The binder covered a mixed surface on a bacterial HicB-like antitoxin domain-containing protein: a helix carrying both charged and small side chains, together with neighbouring strands and loops.

Target sequence: MQRRFKVILEKNDSNGYTVTVPALPGCVTQGKNKSEALERIREAIQGYLEALEIEGLPMPESDIDVAEVEVAYGV

Starting antibody Fv: VH: QVQLVQSGAEVKKPGASVKVSCKASGYTFTNYDIHWVRQAPGQGLEWMGWIDPKSGSTNYAQKVQGRVTMTADTSTSTAYMDLRSLRSDDTAVYYCARFVIPFGLNVWGQGTTVTVSS VL: DIVMTQTPLSLSVTPGQPASISCKSSQSLVIGNGINLLYWYLQKPGQPPQLLIYEASNRASGVPDRFSGSGSGTDFTLKISRVEAEDVGIYYCMQTRGLTYTFGQGTKVEIK

A model of the two together, with the target as the first chain:
Amino acid sequence: MQRRFKVILEKNDSNGYTVTVPALPGCVTQGKNKSEALERIREAIQGYLEALEIEGLPMPESDIDVAEVEVAYGV
Amino acid sequence: QVQLVQSGAEVKKPGASVKVSCKASGYTFTNYDIHWVRQAPGQGLEWMGWIDPKSGSTNYAQKVQGRVTMTADTSTSTAYMDLRSLRSDDTAVYYCARFVIPFGLNVWGQGTTVTVSS
Amino acid sequence: DIVMTQTPLSLSVTPGQPASISCKSSQSLVIGNGINLLYWYLQKPGQPPQLLIYEASNRASGVPDRFSGSGSGTDFTLKISRVEAEDVGIYYCMQTRGLTYTFGQGTKVEIK
Repeated sequence: MQRRFKVILEKNDSNGYTVTVPALPGCVTQGKNKSEALERIREAIQGYLEALEIEGLPMPESDIDVAEVEVAYGV
Repeated sequence: QVQLVQSGAEVKKPGASVKVSCKASGYTFTNYDIHWVRQAPGQGLEWMGWIDPKSGSTNYAQKVQGRVTMTADTSTSTAYMDLRSLRSDDTAVYYCARFVIPFGLNVWGQGTTVTVSS
Repeated sequence: DIVMTQTPLSLSVTPGQPASISCKSSQSLVIGNGINLLYWYLQKPGQPPQLLIYEASNRASGVPDRFSGSGSGTDFTLKISRVEAEDVGIYYCMQTRGLTYTFGQGTKVEIK
């Protein structure tokens, strides 16, 4: 079964990337660059879902939307 | 049941190498990093590094960088930690542990005692 | 490396009394979504470590509710509301915010 998860990449204090998954609370990993960080979060999501299944814990129900808004500010 | 079973105790001389195995069962081996943590007699826990079994990627603590190699065999679901150029202060119990996001190191092996004596 | 400092290093507690262990990090452990990458482990005598608290405040499966974790950023606390004989051992905090992970020095908890 394939599922899609939105992820957020942020540059961290160690010059790498921290990746979080809004739909999966606490699902976070880090990588040295964007490519590694995305590979590791894919693995983390699979492990997270498997761990929930093994523990008999509920899967997340809600999804999120991401939008961009343009604003004028300053000069 | 999720389980990590480690190889038996080792006695080594300074300058030798040791390779500790960690066999996983009860879960999808390639979904989680395996971490190695050691504990010298009467001392605290010291993180040594991790391996991603799927990619073979590793990350090592600076204290052991250059002397340690962590590997994984996905066909046998076994992780390995190879520590070279052993010194007496490498005498410790060596643990493998599975890191599960978000839960952390929630499954540990039984530990492997490595004694380095002249 | 992020340095983790535990206080006290040793704690002697009368059974049934509360205990509190501090863990301070040299750098913030909070990430952009407010999660703190801080874990607590208990090592009972002769055993491997076991997970108590994940991500600063969540109890692991099977951990009694007398254990609680709190704190954010650089200052974290593990509390035991009423210490029991089975709680004897060494408590470690661990951070996973950095590229290299680090443990605190450990806090030995004994019954007096």

Numbering runs sequentially along each chain; binder residues carry the prefix VH or VL, and unprefixed residues belong to the target. Every structure, and every gain or loss in binding, was estimated by computation rather than measured. Each variant was built on and compared with the best design so far, the incumbent.

The first variant carried VH N31Y in CDR-H1, and predicted affinity rose sharply. Asparagine had rested against Q46 and G47 on the helix. Tyrosine kept those contacts and extended to E50, probably because its broad ring could cover more of the helical surface. Framework residue VH V2 also met I54. This variant became the incumbent.

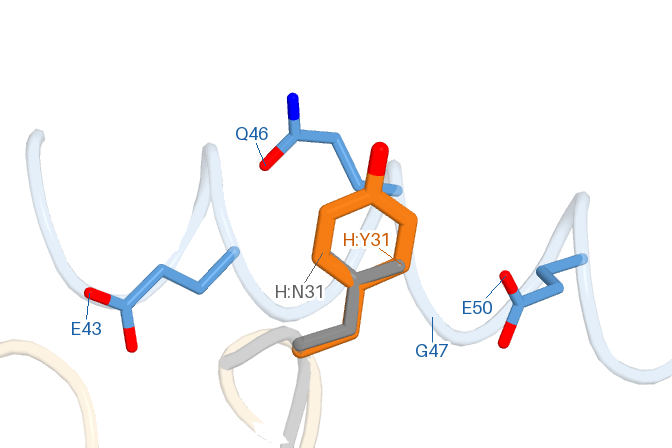
VH N31Y beside E43, Q46, G47 and E50, with the old side chain gray, the new one orange and target residues blue. Each close-up shows one of several predicted models, with close polar atoms joined by dashes; the description keeps to bonds found in a majority of the models.

With VH Y31F and VH Y32D, computed binding went down steeply. Phenylalanine preserved the packing at VH position 31. Aspartate, however, gave up the hydrogen bonds from VH Y32 to E50 and the G47 backbone, and brought a negative charge near E50. That made it the likelier cause, although the replacements were not separated.

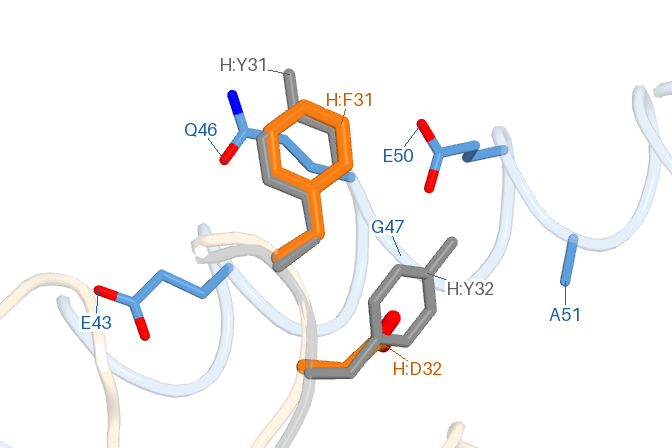
VH Y31F and VH Y32D with Q46, G47, E50 and A51.

Pairing VH D52F in CDR-H2 with VH V100T in CDR-H3 was expected to help. Aspartate had formed a salt bridge with R40 but lay close to the like-charged E43. Phenylalanine lay against E39, R40 and E43, plausibly relieving repulsion while covering their aliphatic stems. VH position 100 stayed peripheral. Hydrogen bonds appeared from VH Y31 to Q46 and from VH S57 to E36, and both replacements were carried forward.

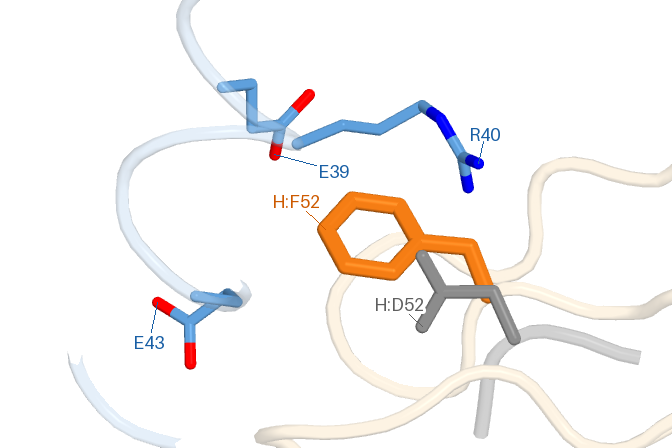
VH D52F with E39, R40 and E43.

The CDR-L3 variant VL T96Y with VL L99S was predicted to bind much worse. Tyrosine retained threonine's backbone hydrogen bond to Q30, whereas serine lost leucine's glancing contact with Q30 and G31. The backbone bond from VL G32 to E10 also disappeared. These modest changes did not single out either replacement.

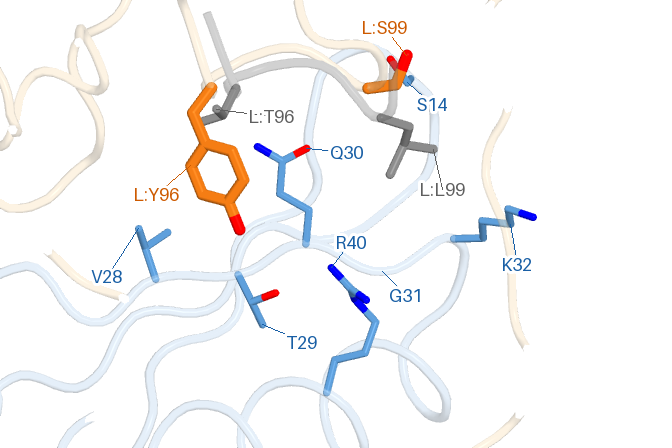
VL T96Y and VL L99S with S14, V28, Q30, G31 and K32.

Combining VL L99S with VL E55N in CDR-L2 lowered predicted affinity greatly. The shorter asparagine drew back from G26, where glutamate had packed. Serine now hydrogen-bonded to S14, but that apparently failed to offset losses that included the bond from VH Y31 to Q46.

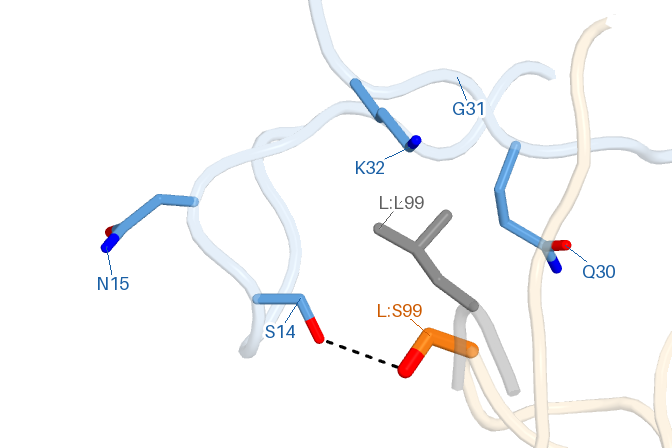
VL L99S with S14, Q30, G31 and K32.

VL R97N with VL L99I was expected to hurt badly. The backbone bond from VL position 97 to Q30 survived, and isoleucine sat more firmly against Q30 than leucine had. The visible losses lay in the other chain, where VH F52 left E39 and R40 and VH Y31 lost its bond to Q46, suggesting a shift of the whole Fv.

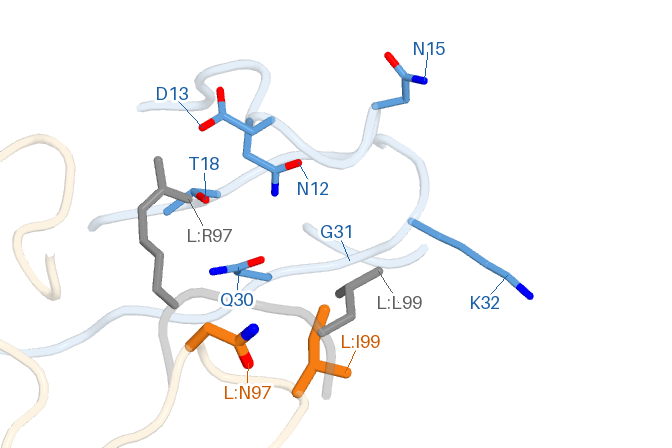
VL R97N and VL L99I with D13, Q30, G31 and K32.

For VL G32S in CDR-L1 with VL G98Q in CDR-L3, computed binding dropped far below the incumbent's. Serine still hydrogen-bonded to E10, as the glycine backbone had, and glutamine only brushed S14 and Q30. Elsewhere, VH Y31 and VH F52 lost part of their hold on the helix. Either glycine may have allowed a loop shape that larger residues disfavored.

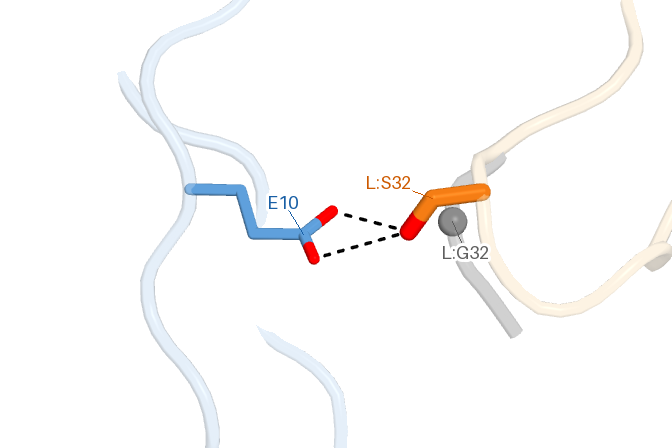
VL G32S beside E10.

VH P102F in CDR-H3 came with VL L99N, and predicted affinity fell sharply. Proline had nestled against G26 and Y48; phenylalanine kept the Y48 contact and made a main-chain hydrogen bond with G26. Asparagine merely skimmed the target, while VL I35 parted from G26. Losing proline's rigidity or leucine's nonpolar surface could have outweighed the new bond.

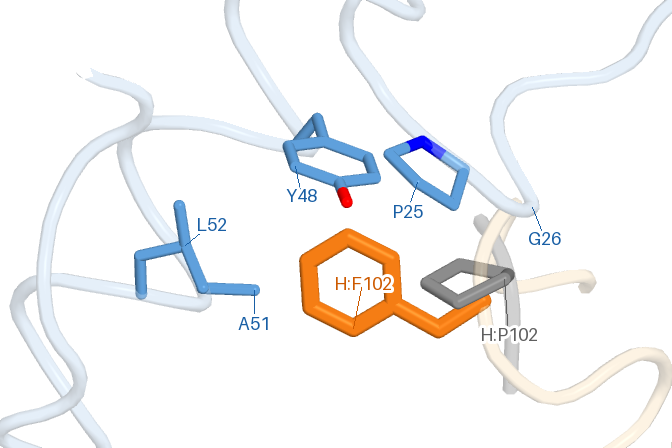
VH P102F with P25, G26, Y48 and L52.

The single replacement VH S55H in CDR-H2 sent computed binding down markedly. Serine had scarcely reached E39, whereas histidine packed against it and formed a hydrogen bond. However, VH F52 came away from R40, VH K54 stopped packing against E43, and VH Y31 lost its bond to Q46. Accommodating the ring seemed to cost its neighbours more than it contributed.

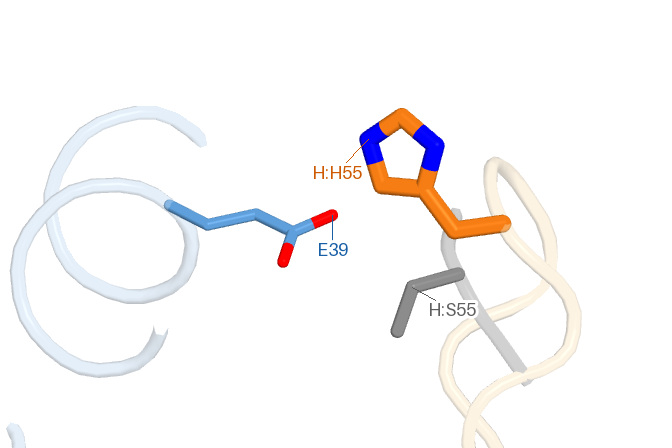
VH S55H beside E39.

A variant bearing VH Y32S and VL N33D was predicted to bind far worse. Serine kept none of tyrosine's contacts with G47 and E50, presumably for lack of reach, and aspartate lost asparagine's faint contact with T20. A salt bridge gained between VL R97 and D13 evidently did not compensate.

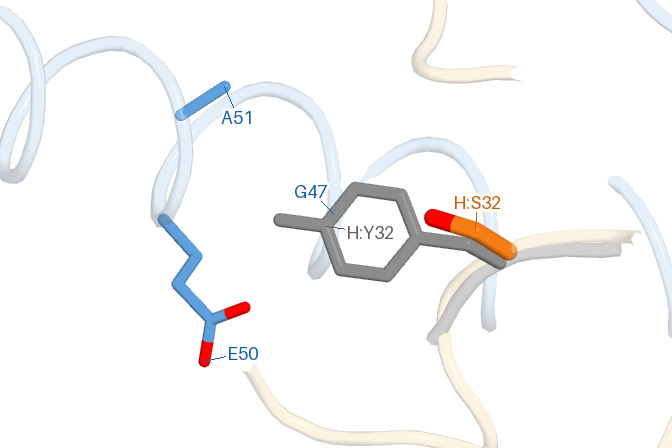
VH Y32S with G47, E50 and A51.

With VH R98Q, at the base of CDR-H3, predicted affinity fell. Neither arginine nor glutamine engaged the target consistently, so direct contacts did not explain the result. The backbone bond from VL T96 to Q30 was lost, perhaps reflecting an indirect role for arginine in supporting the loops.

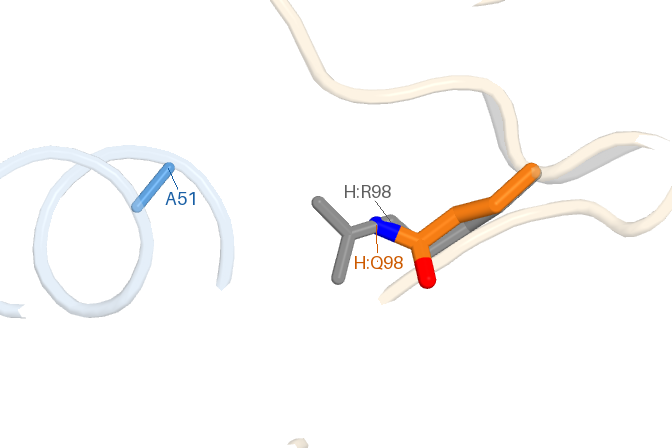
VH R98Q with A51.

VL G32P together with VL G98Q was expected to hurt considerably. Proline, which has no backbone amide hydrogen, leaned on E10 without glycine's hydrogen bond, and glutamine remained marginal at Q30. As with the earlier replacement of these glycines, VH contacts with Q46 and R40 suffered. Both variants contained VL G98Q, so the effect of VL position 32 stayed unresolved.

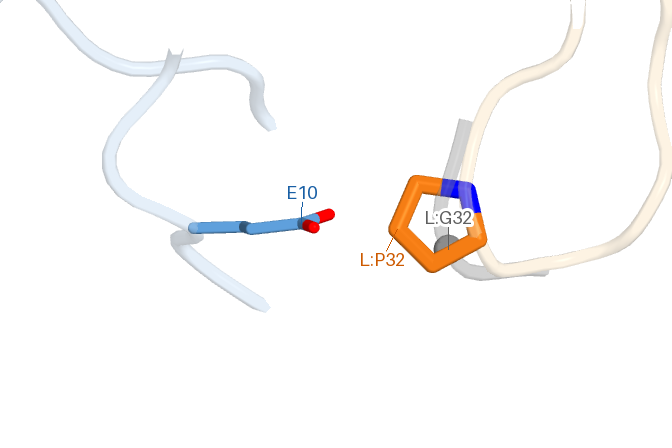
VL G32P beside E10.

When VH I101S in CDR-H3 accompanied VL N33I in CDR-L1, computed binding went up. VH I101 had lain against C27 and A44; serine kept C27 and hydrogen-bonded to the V28 backbone, suggesting that a small hydroxyl suited this strand. VL I33 exchanged asparagine's slight contact with T20 for nonpolar packing against I64. VH F103 also met Y48, and VL L99 settled onto Q30. Neither replacement could be credited alone, and both entered the incumbent.

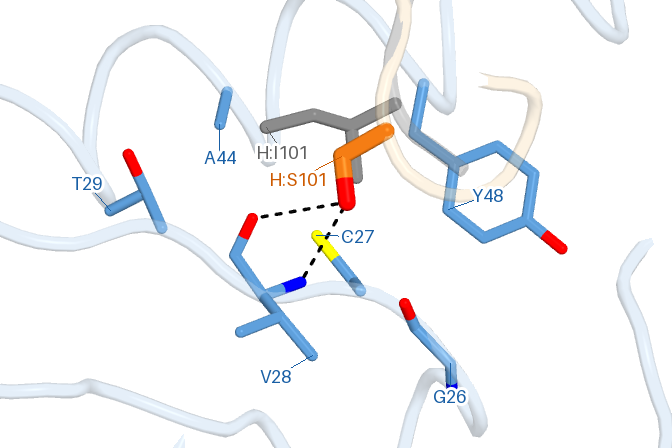
VH I101S with C27, V28, A44 and Y48.

VH Y32Q on its own was predicted to bind worse. Glutamine preserved the hydrogen bond to the G47 backbone but lost tyrosine's packing on G47 and its bond to E50. With no other contacts changing, this implied that the backbone bond supplied only part of tyrosine's value.

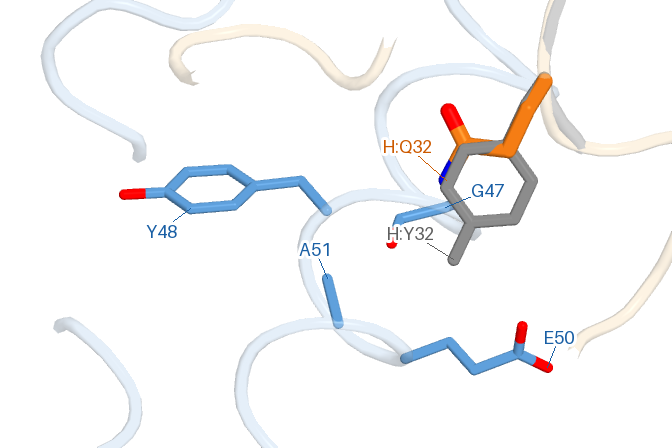
VH Y32Q with G47, Y48, E50 and A51.

Predicted affinity fell steeply for VH Y32F with VH P102F. VH F32 still covered G47 but, lacking a hydroxyl, bonded to neither G47 nor E50. VH F102 touched G26 and Y48 as proline had, yet VH S101 lost its bond to V28 and VH F103 left Y48. Both the missing hydroxyl and an altered CDR-H3 shape may have contributed.

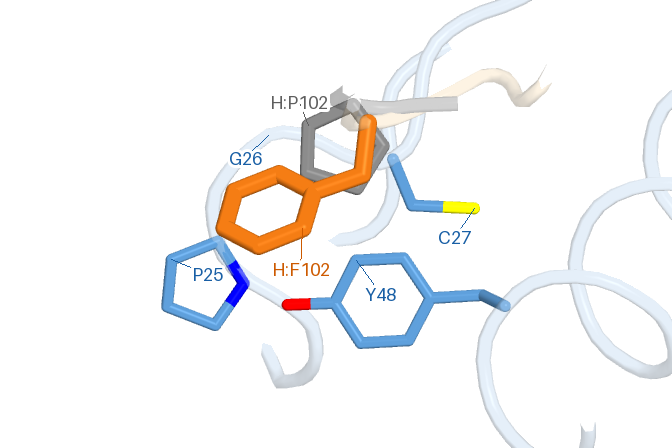
VH P102F with P25, G26, C27 and Y48.

Introducing VH S55R and VH T100R drove computed binding down heavily. Where the smaller residues had only grazed the helix, VH R55 formed a salt bridge with E39 and VH R100 pressed against A51. Meanwhile, VH T28 lost its backbone bond to E50, VH Y31 its bond to Q46, and VH V2 its contact with I54. The long side chains may have displaced the binder from its seat.

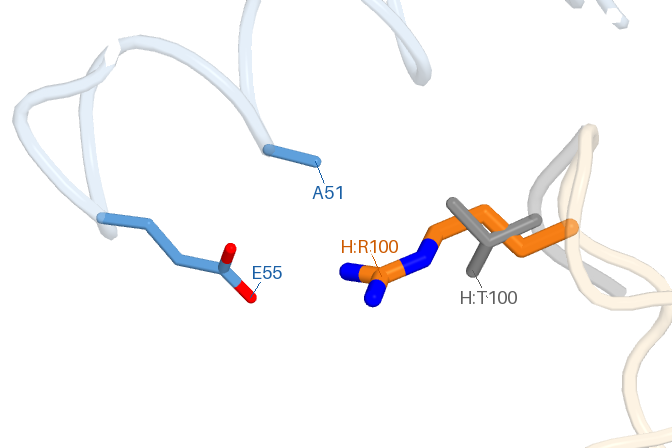
VH T100R with the target's A51 and E55.

The best design overall carried VH N31Y, VH D52F, VH V100T, VH I101S and VL N33I. It was predicted to bind far better than the start, and its interface was modelled with confidence.

Final sequence: VH: QVQLVQSGAEVKKPGASVKVSCKASGYTFTYYDIHWVRQAPGQGLEWMGWIFPKSGSTNYAQKVQGRVTMTADTSTSTAYMDLRSLRSDDTAVYYCARFTSPFGLNVWGQGTTVTVSS VL: DIVMTQTPLSLSVTPGQPASISCKSSQSLVIGIGINLLYWYLQKPGQPPQLLIYEASNRASGVPDRFSGSGSGTDFTLKISRVEAEDVGIYYCMQTRGLTYTFGQGTKVEIK

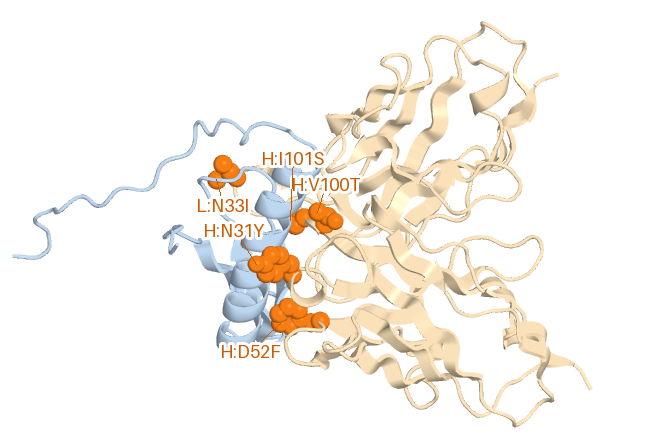
The final complex, with the target pale blue, the binder pale orange and side chains that differ from the start as orange spheres.

Taken together, the predictions favored aromatic rings along the target's helix. Tyrosine at VH position 31, spanning Q46, G47 and E50, gave the only gain traced to a single replacement. VH position 32 appeared to need both tyrosine's ring and its hydroxyl. Around R40 and E43, the preferred arrangement was an uncharged ring at VH position 52, flanked by salt bridges from VH D33 and VH K54.

On the adjoining strands and loops, the favored design offered a small hydrogen-bonding side chain at VH position 101, proline at VH position 102, isoleucine at VL position 33 and leucine at VL position 99, although these preferences all came from paired replacements. The predictions argued against a negative charge facing E50, bulky residues at VH position 55, exchanging VH R98 for glutamine, and replacing VL G32 and VL G98 together. New local contacts were generally not expected to help when they loosened the existing hold of CDR-H1 and CDR-H2 on the helix.